# Fitting a minibinder to a Chloracidobacterium ATPase domain

How do you hold on to a surface where exposed backbone groups, oily side chains and charges of both signs lie side by side? That was the problem posed by the strands and helix of this site, on a histidine kinase/HSP90-like ATPase domain-containing protein from Chloracidobacterium. Every structure and outcome here was a prediction, with no measurement behind it.

The target sequence: MMAEDLFRLYQDMSQRKIWLAFKGAISQDVLVELGTLLKNKSVFDRKVKRVFAVFIEMTQNILHYSAETEAIPFGGNGAAHPVGVGVVVVSESADDYSVSAGNVVTADQMVYLREQCERIHGLDADQLKQYYDERLKAGQSLAGSKGAGLGLIDIARKADFPLDYEIRPIVDGRAFFVLTARIAKTLPS

The starting minibinder, 93 residues long: SELIEVLERIAERHPAYAASAEALIEAAKRVEAAGSLSDGPALPAPDGLLQLHFAKRGDDLDVTIIANDDGGMTPEELKELLRSINKFIEEYR

Co-folded model of the target and the binder:
């Protein structure tokens, strides 16, 4: 980690309360337990319900679509299932909640994700709903990163600001994808 | 408690977690002796593999967790840890 990157993290931690920061393989069981921890908030209003929904969607995207995986045993027959590795952080500031997630993606996923994030950027609520409905009807998209596209639109519909994303190249044509959704504590008006 | 037993096993199996686990065990023992969660100091997180903090605000409970499997916990061990934390919170909140 570059010194500038560590300094930025330090500043973020000083200004934001971290509810949950997790790095590792996200099995379905781990996802359920993390979700239960988030539900310990005493105020579970509409905004916090959206934070929880975004958290679930982002962690499911890591589980299903991360290019970095671990195999875990599943079932009694010695079968193993790949589960995705990634990072997720849920935090709160004075004005908003933030859910950020990151995972390794392939070159094909990087192209798809950039295209989808740019397509979603700047769409208002009605346009996002229309796009979601169009994708659902077209819907039986092929496997891989295209399933993550419906989740991206749903995250965008729950956020109160345009999604922030970053795609940072790493070795062998892969990249690290970071997505951040912010949810305002009060209605923007 | 189940949380203390799980933390002891993690520290034994994975030395990278020993400092975080020992701090959490001490905090859990204080909660057990008191019989309930209380406004307490943040648990130390001396470089961040595990941190667990409880803060009561009146009748409300804030929970902060940092968890990282870079110290070598398996997904099953992580599940056991998180589940034991959830049970601990439910028992003492």
């Amino acid at each position: 980690m570059m010194a500038e990157d560590l300094f930025r993290l330090y500043q973020d931690m000083s200004q934001r309360k971290i509810w949950l920061a997790f790095k590792g393989a996200i099995s379905q069981d781990v996802l359920v337990e993390l979700g239960t921890l988030l539900k310990n908030k005493s105020v579970f209003d509409r905004k916090v319900k959206r934070v929880f929904a975004v958290f679930i969607e982002m962690t499911q995207n890591i589980l299903h679509y991360s290019a970095e995986t671990e195999a875990i045993p599943f079932g009694g027959n010695g079968a193993a299932h790949p589960v995705g590795v990634g990072v997720v952080v849920v935090s709160e500031s004075a004005d908003d909640y933030s859910v950020s997630a990151g995972n390794v993606v392939t070159a094909d996923q990087m192209v798809y994700l950039r295209e989808q994030c740019e397509r979603i950027h700047g769409l208002d609520a009605d346009q996002l709903k229309q796009y979601y409905d169009e994708r659902l009807k077209a819907g039986q998209s092929l496997a891989g990163s295209k399933g993550a596209g419906l989740g991206l639109i749903d995250i965008a519909r729950k956020a109160d600001f345009p999604l922030d994303y970053e795609i940072r190249p790493i070795v062998d044509g892969r990249a690290f994808f970071v997505l951040t959704a912010r949810i305002a504590k009060t209605l923007p008006s | 408690s189940e949380l203390i037993e799980v933390l002891e096993r993690i520290a034994e199996r994975h030395p990278a977690y020993a400092a975080s686990a020992e701090a959490l065990i001490e905090a859990a023992k204080r909660v057990e002796a008191a019989g309930s969660l209380s406004d307490g100091p943040a648990l130390p997180a001396p470089d961040g593999l595990l941190q667990l903090h409880f803060a009561k605000r009146g009748d409300d409970l804030d929970v902060t967790i940092i968890a990282n499997d870079d110290g070598g916990m398996t997904p099953e061990e992580l599940k056991e840890l998180l589940r034991s934390i959830n049970k601990f919170i439910e028992e003492y909140r």

The binder laid its second strand along a target strand, and its third helix against the target's helix. Each variant was made from, and compared with, the best design so far, which we will call the working design.

## L61->H

We begin on the binder's second strand, where L61 only grazed the target's K41. With L61->H, predicted binding was severely impaired. The histidine brushed the target's N40 instead, and binder N68 lost its contact with target K23. These small changes did not readily explain so large a loss.

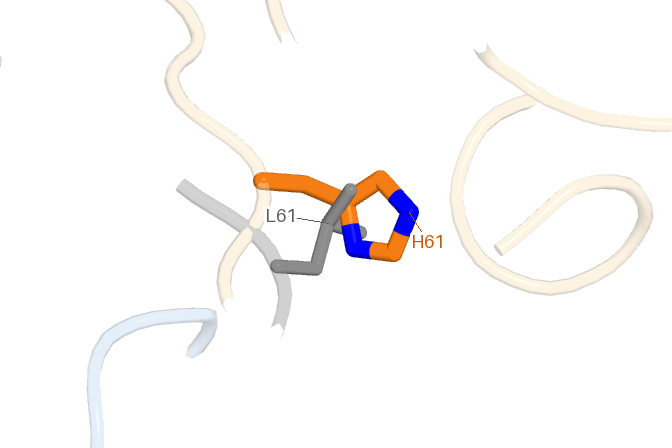
L61->H, with the old side chain gray and the new one orange; target residues, blue in close-ups, were too distant to draw here. Throughout, dashed lines are the polar contacts of just the one model drawn; the text follows the consensus of the predictions, so the two can differ.

## T64->I

Farther along that strand, T64 hydrogen-bonded to the backbone of target I18. Our model estimated that T64->I diminished binding. Isoleucine rested against target I18 and A21, but the binder shifted, losing contacts with target L20 and K23 and the backbone bond from its own A67 to target A21. A branched, wholly nonpolar side chain may have fitted the paired strands poorly.

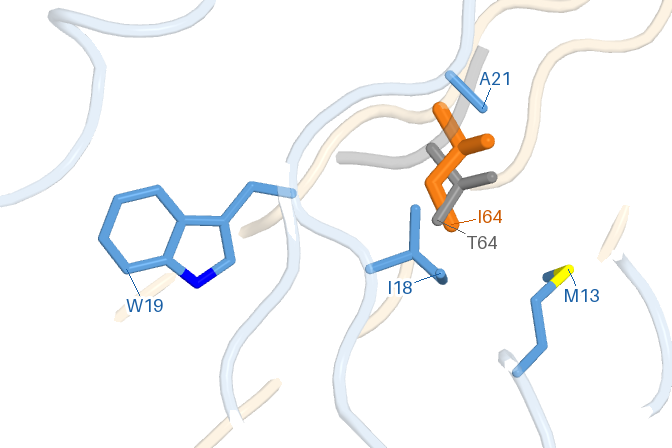
T64->I with target M13, I18, W19 and A21, the old binder laid onto the new pose.

## R83->E

On the binder's third helix, R83 leaned against target E33. Carrying R83->E, the modelled complex appeared about as stable as the working design. Glutamate kept the contact despite the like charges, and binder D69 gained a salt bridge to target K23. Those effects perhaps offset each other, and R83 stayed.

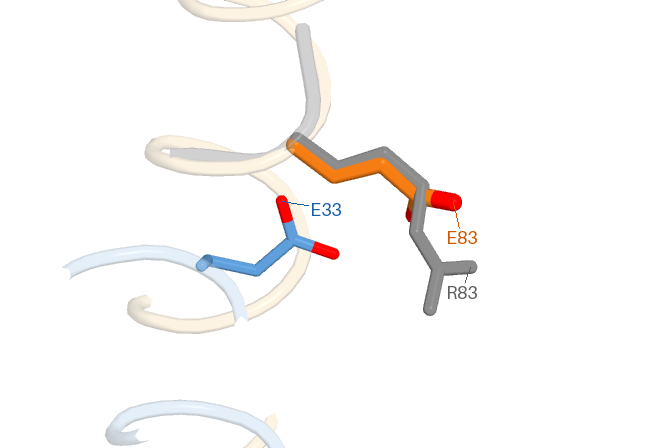
R83->E beside target E33.

## D69->A

In the loop after the binder's second strand, D69 paired backbones with target K23. It also touched the target's G24, hydrogen-bonded to the backbone of its A25 and lay near its E70. Checked computationally, D69->A looked like an upgrade, and it entered the working design. Alanine kept only the backbone bond to K23. Relief from repulsion by the acidic E70 probably outweighed the lost contacts.

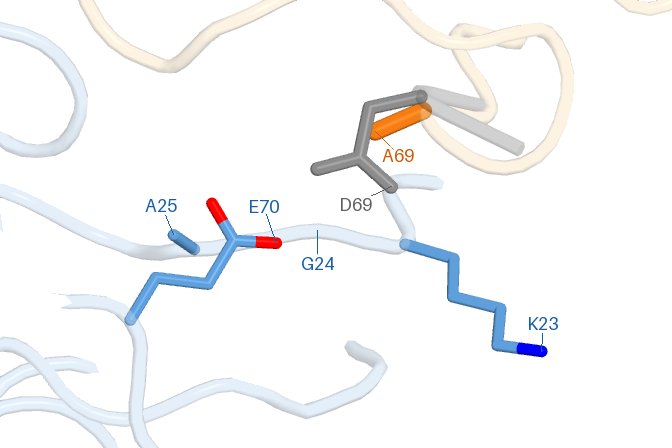
D69->A with target K23, G24, A25 and E70.

## I85->Y

Back on the binder's helix, I85 scarcely reached target L37. Under I85->Y, computed binding was impaired. Tyrosine did settle against L37, so more contact was not enough; its bulk or its hydroxyl may have been awkward to accommodate.

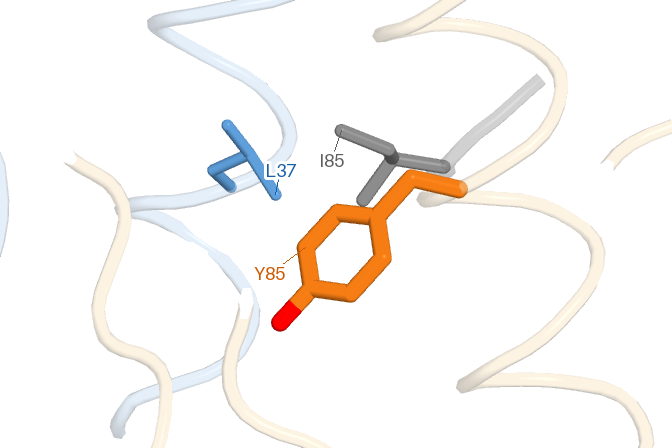
I85->Y beside target L37.

## A67->I

The binder's A67 joined the strands through backbone hydrogen bonds to target A21 and K23. By our model's estimate, A67->I left binding essentially unchanged. Those bonds survived, the isoleucine reached target F22, and binder I85 met target L37. The extra packing apparently bought little, and alanine stayed.

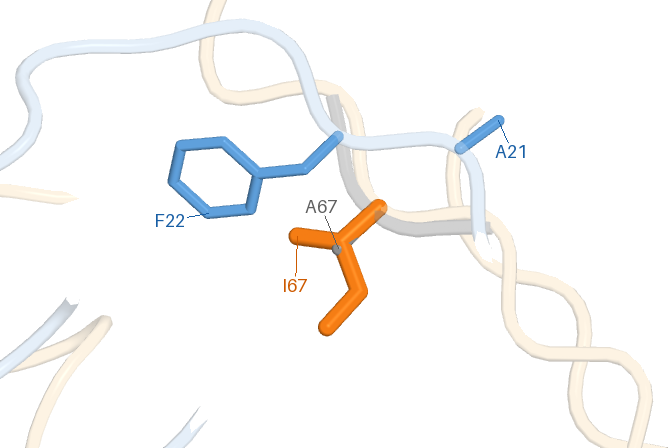
A67->I with target A21 and F22.

## T64->M

This variant replaced the binder threonine that bonded to the backbone of target I18. With T64->M, the predicted complex seemed as stable as the working design. Methionine lay against I18 without the hydrogen bond, suggesting that a flexible, unbranched chain could make up for its loss. The mutation was not carried forward.

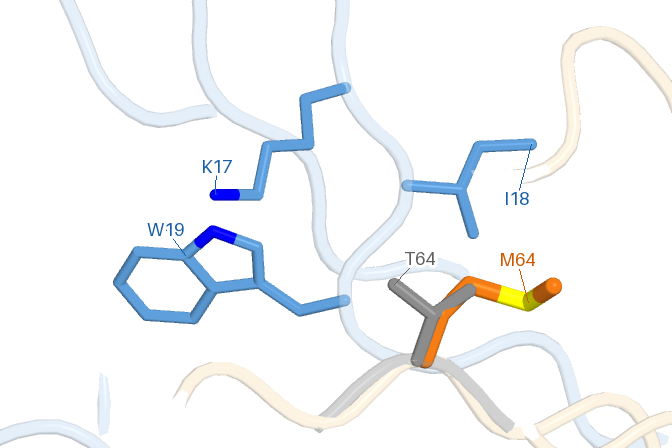
T64->M with target K17, I18 and W19.

## T64->V

Valine has nearly threonine's shape, but puts a methyl where binder T64 offered a hydroxyl to target I18. In the calculation, T64->V looked like a downgrade. Valine only skimmed target I18 and W19, so it likely surrendered the hydrogen bond without methionine's compensating packing.

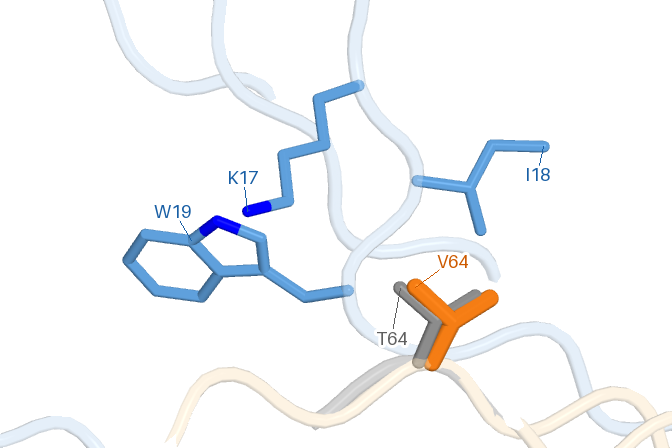
T64->V with target K17, I18 and W19.

## D70->Y

In the binder's loop, D70 lay against target K23 and formed a salt bridge with it. Binding under D70->Y was predicted to be greatly impaired. Tyrosine found no lasting partner, although binder N86 gained a hydrogen bond to the backbone of target L37. The lost charge pair was the likeliest cause. Notice how differently the neighbouring aspartates fared, one near a like charge and the other paired with an opposite one.

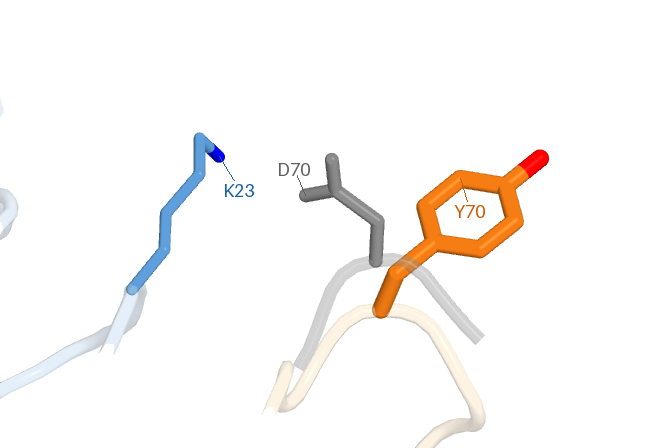
D70->Y beside target K23.

## V63->F

On the binder's second strand, V63 made a backbone hydrogen bond to target K41. Our model estimated that V63->F boosted binding, and it joined D69->A in the working design. The ring nestled against target W19, N40 and K41. Binder L61 gained a backbone hydrogen bond to K41, and binder N86 bonded to the backbone of target L37. Phenylalanine plausibly filled space that valine could not reach.

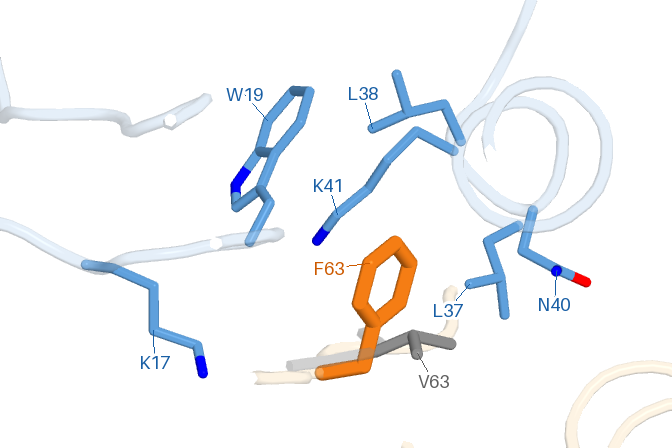
V63->F among target K17, W19, L37, L38, N40 and K41.

## K79->R

In the working design, the binder's helical K79 rested on target D29. Carrying K79->R, the computed complex appeared about equally stable. Arginine touched target V30 as well, but keeping the same charge presumably changed little. Lysine stayed.

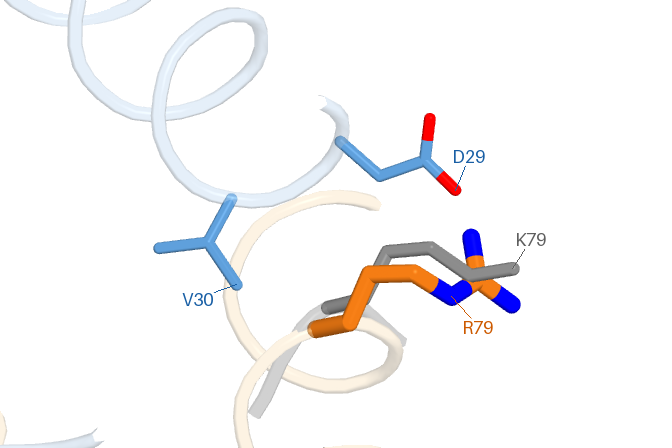
K79->R with target D29 and V30.

## D62->V

From the binder's strand, D62 lay against target K17 and formed salt bridges with target K17 and K41. When modelled, D62->V looked like a wash. Valine lost both bridges and merely brushed K41. Salt bridges must repay the cost of taking charges from water, so these may have contributed little overall.

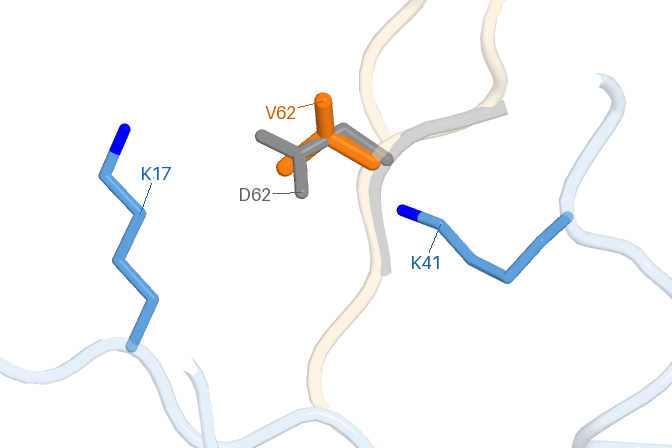
D62->V with target K17 and K41.

## D62->Q

Binder D62, still bridging those target lysines, was next exchanged for a neutral polar residue. Under D62->Q, predicted binding was preserved. Glutamine also made only glancing contact with target K41, again suggesting that the charge was dispensable. With nothing gained, aspartate remained.

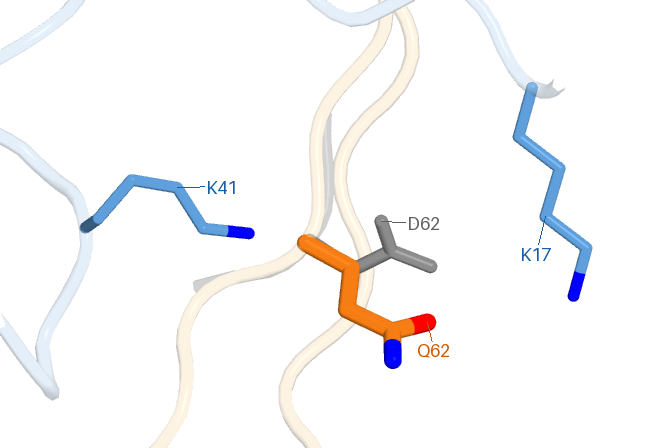
D62->Q with target K17 and K41.

## I65->K

Midway along the binder's strand, I65 paired backbones with target W19 and A21, while its side chain met target L20 and L37. Our model estimated that I65->K sharply diminished binding. The binder could no longer be placed reliably, so there were no new contacts to read. Putting a charge against those oily leucines was probably too costly.

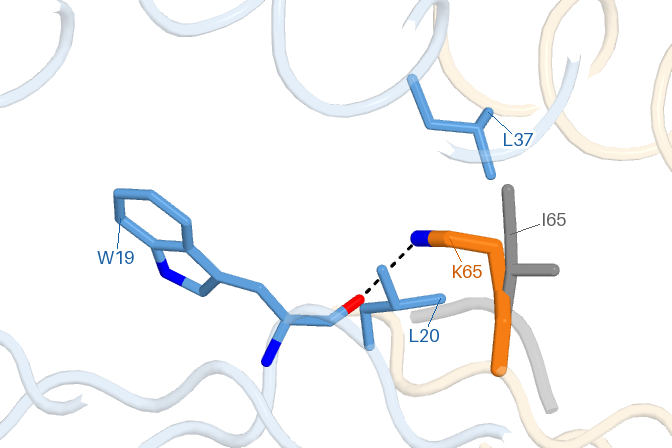
I65->K with target W19, L20 and L37.

## T64->W

By now, binder T64 both touched target I18 and bonded to its backbone. Carrying T64->W, the modelled complex appeared far less stable than the working design. Tryptophan reached target L9, M13, I18 and A21, and other contacts formed with target K17, L20 and S42. But binder I65 lost its backbone bond to target W19, while binder F63 and I66 lost their packing against target K41 and A21, respectively. The large ring seemingly made room at the expense of strand pairing.

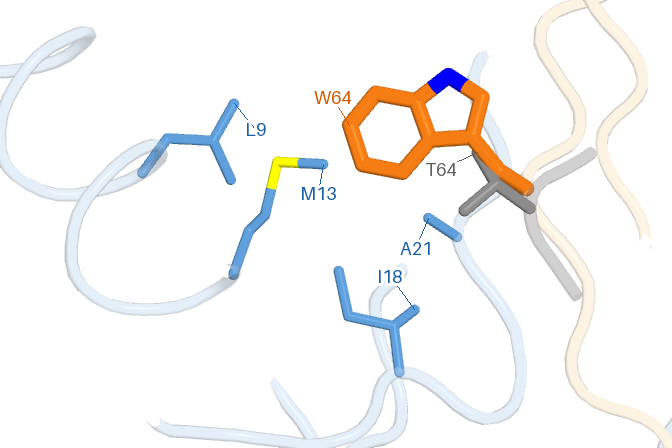
T64->W with target L9, M13, I18 and A21, the old binder laid onto the new pose.

## A67->M

Binder A67 still held target A21 and K23 through its backbone. Checked by computation, A67->M came out about even and was not kept. Like isoleucine, methionine preserved those bonds and reached target F22, implying that the backbone mattered more here than the side chain.

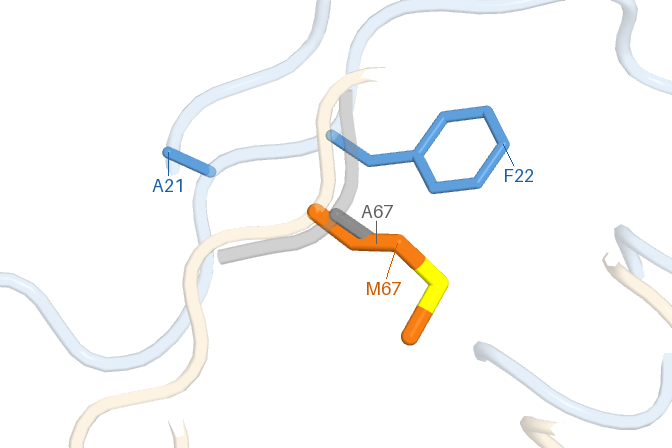
A67->M with target A21 and F22.

## H53->Q

On the binder's first strand, H53 had no persistent contact with the target. With H53->Q, binding was expected to be preserved. Glutamine found no partner either, which probably explained the indifference, and histidine stayed.

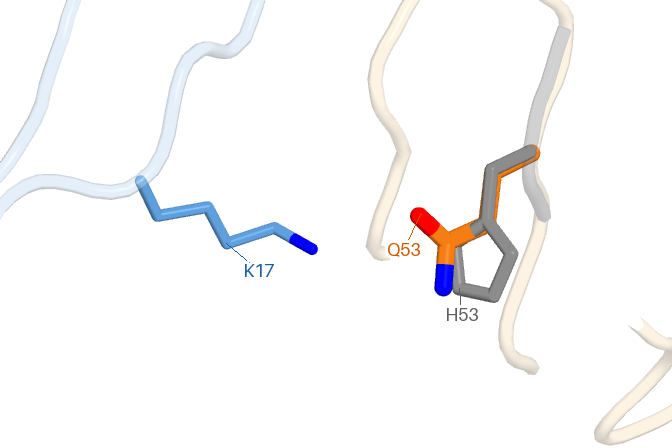
H53->Q with target K17.

## D69->A/V63->F and what this target wanted

The best design carried D69->A/V63->F. It was predicted to bind far better than the start, with a confidently modelled interface.

Its sequence: SELIEVLERIAERHPAYAASAEALIEAAKRVEAAGSLSDGPALPAPDGLLQLHFAKRGDDLDFTIIANADGGMTPEELKELLRSINKFIEEYR

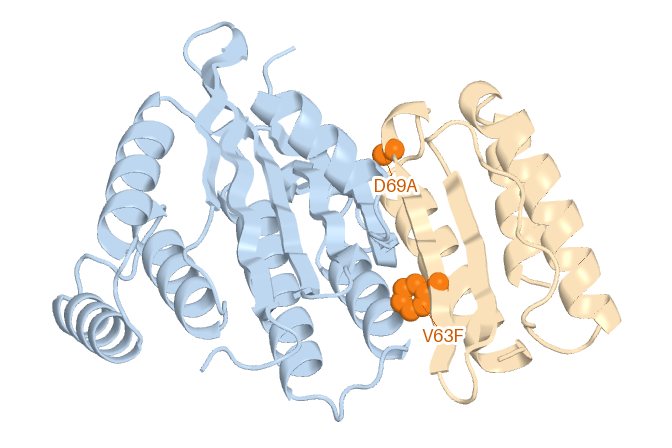
The whole final complex, target pale blue and binder pale orange, with binder F63 and A69 as orange spheres.

So what did the predictions favor? They favored a binder strand paired with target W19, A21 and K23, with a hydrophobic I65 against target L20 and L37 and an aromatic F63 beside target W19. Leucine was preferred to histidine at binder position 61. At 64, threonine or flexible methionine suited the site, whereas valine, isoleucine and especially tryptophan did not. In the binder's loop, they favored a small, neutral residue at 69, near target E70, and an acid at 70 for target K23.

The binder's helix supplied L78 against target F22, L82 against target L34, and hydrogen bonds from N86, though none of these was varied. Binder positions 53, 62, 67, 79 and 83 tolerated the mutations tried. The things to avoid, by these predictions, were a charge at 65, tyrosine at 70 or 85, and bulk that won new contacts by disturbing the paired strands.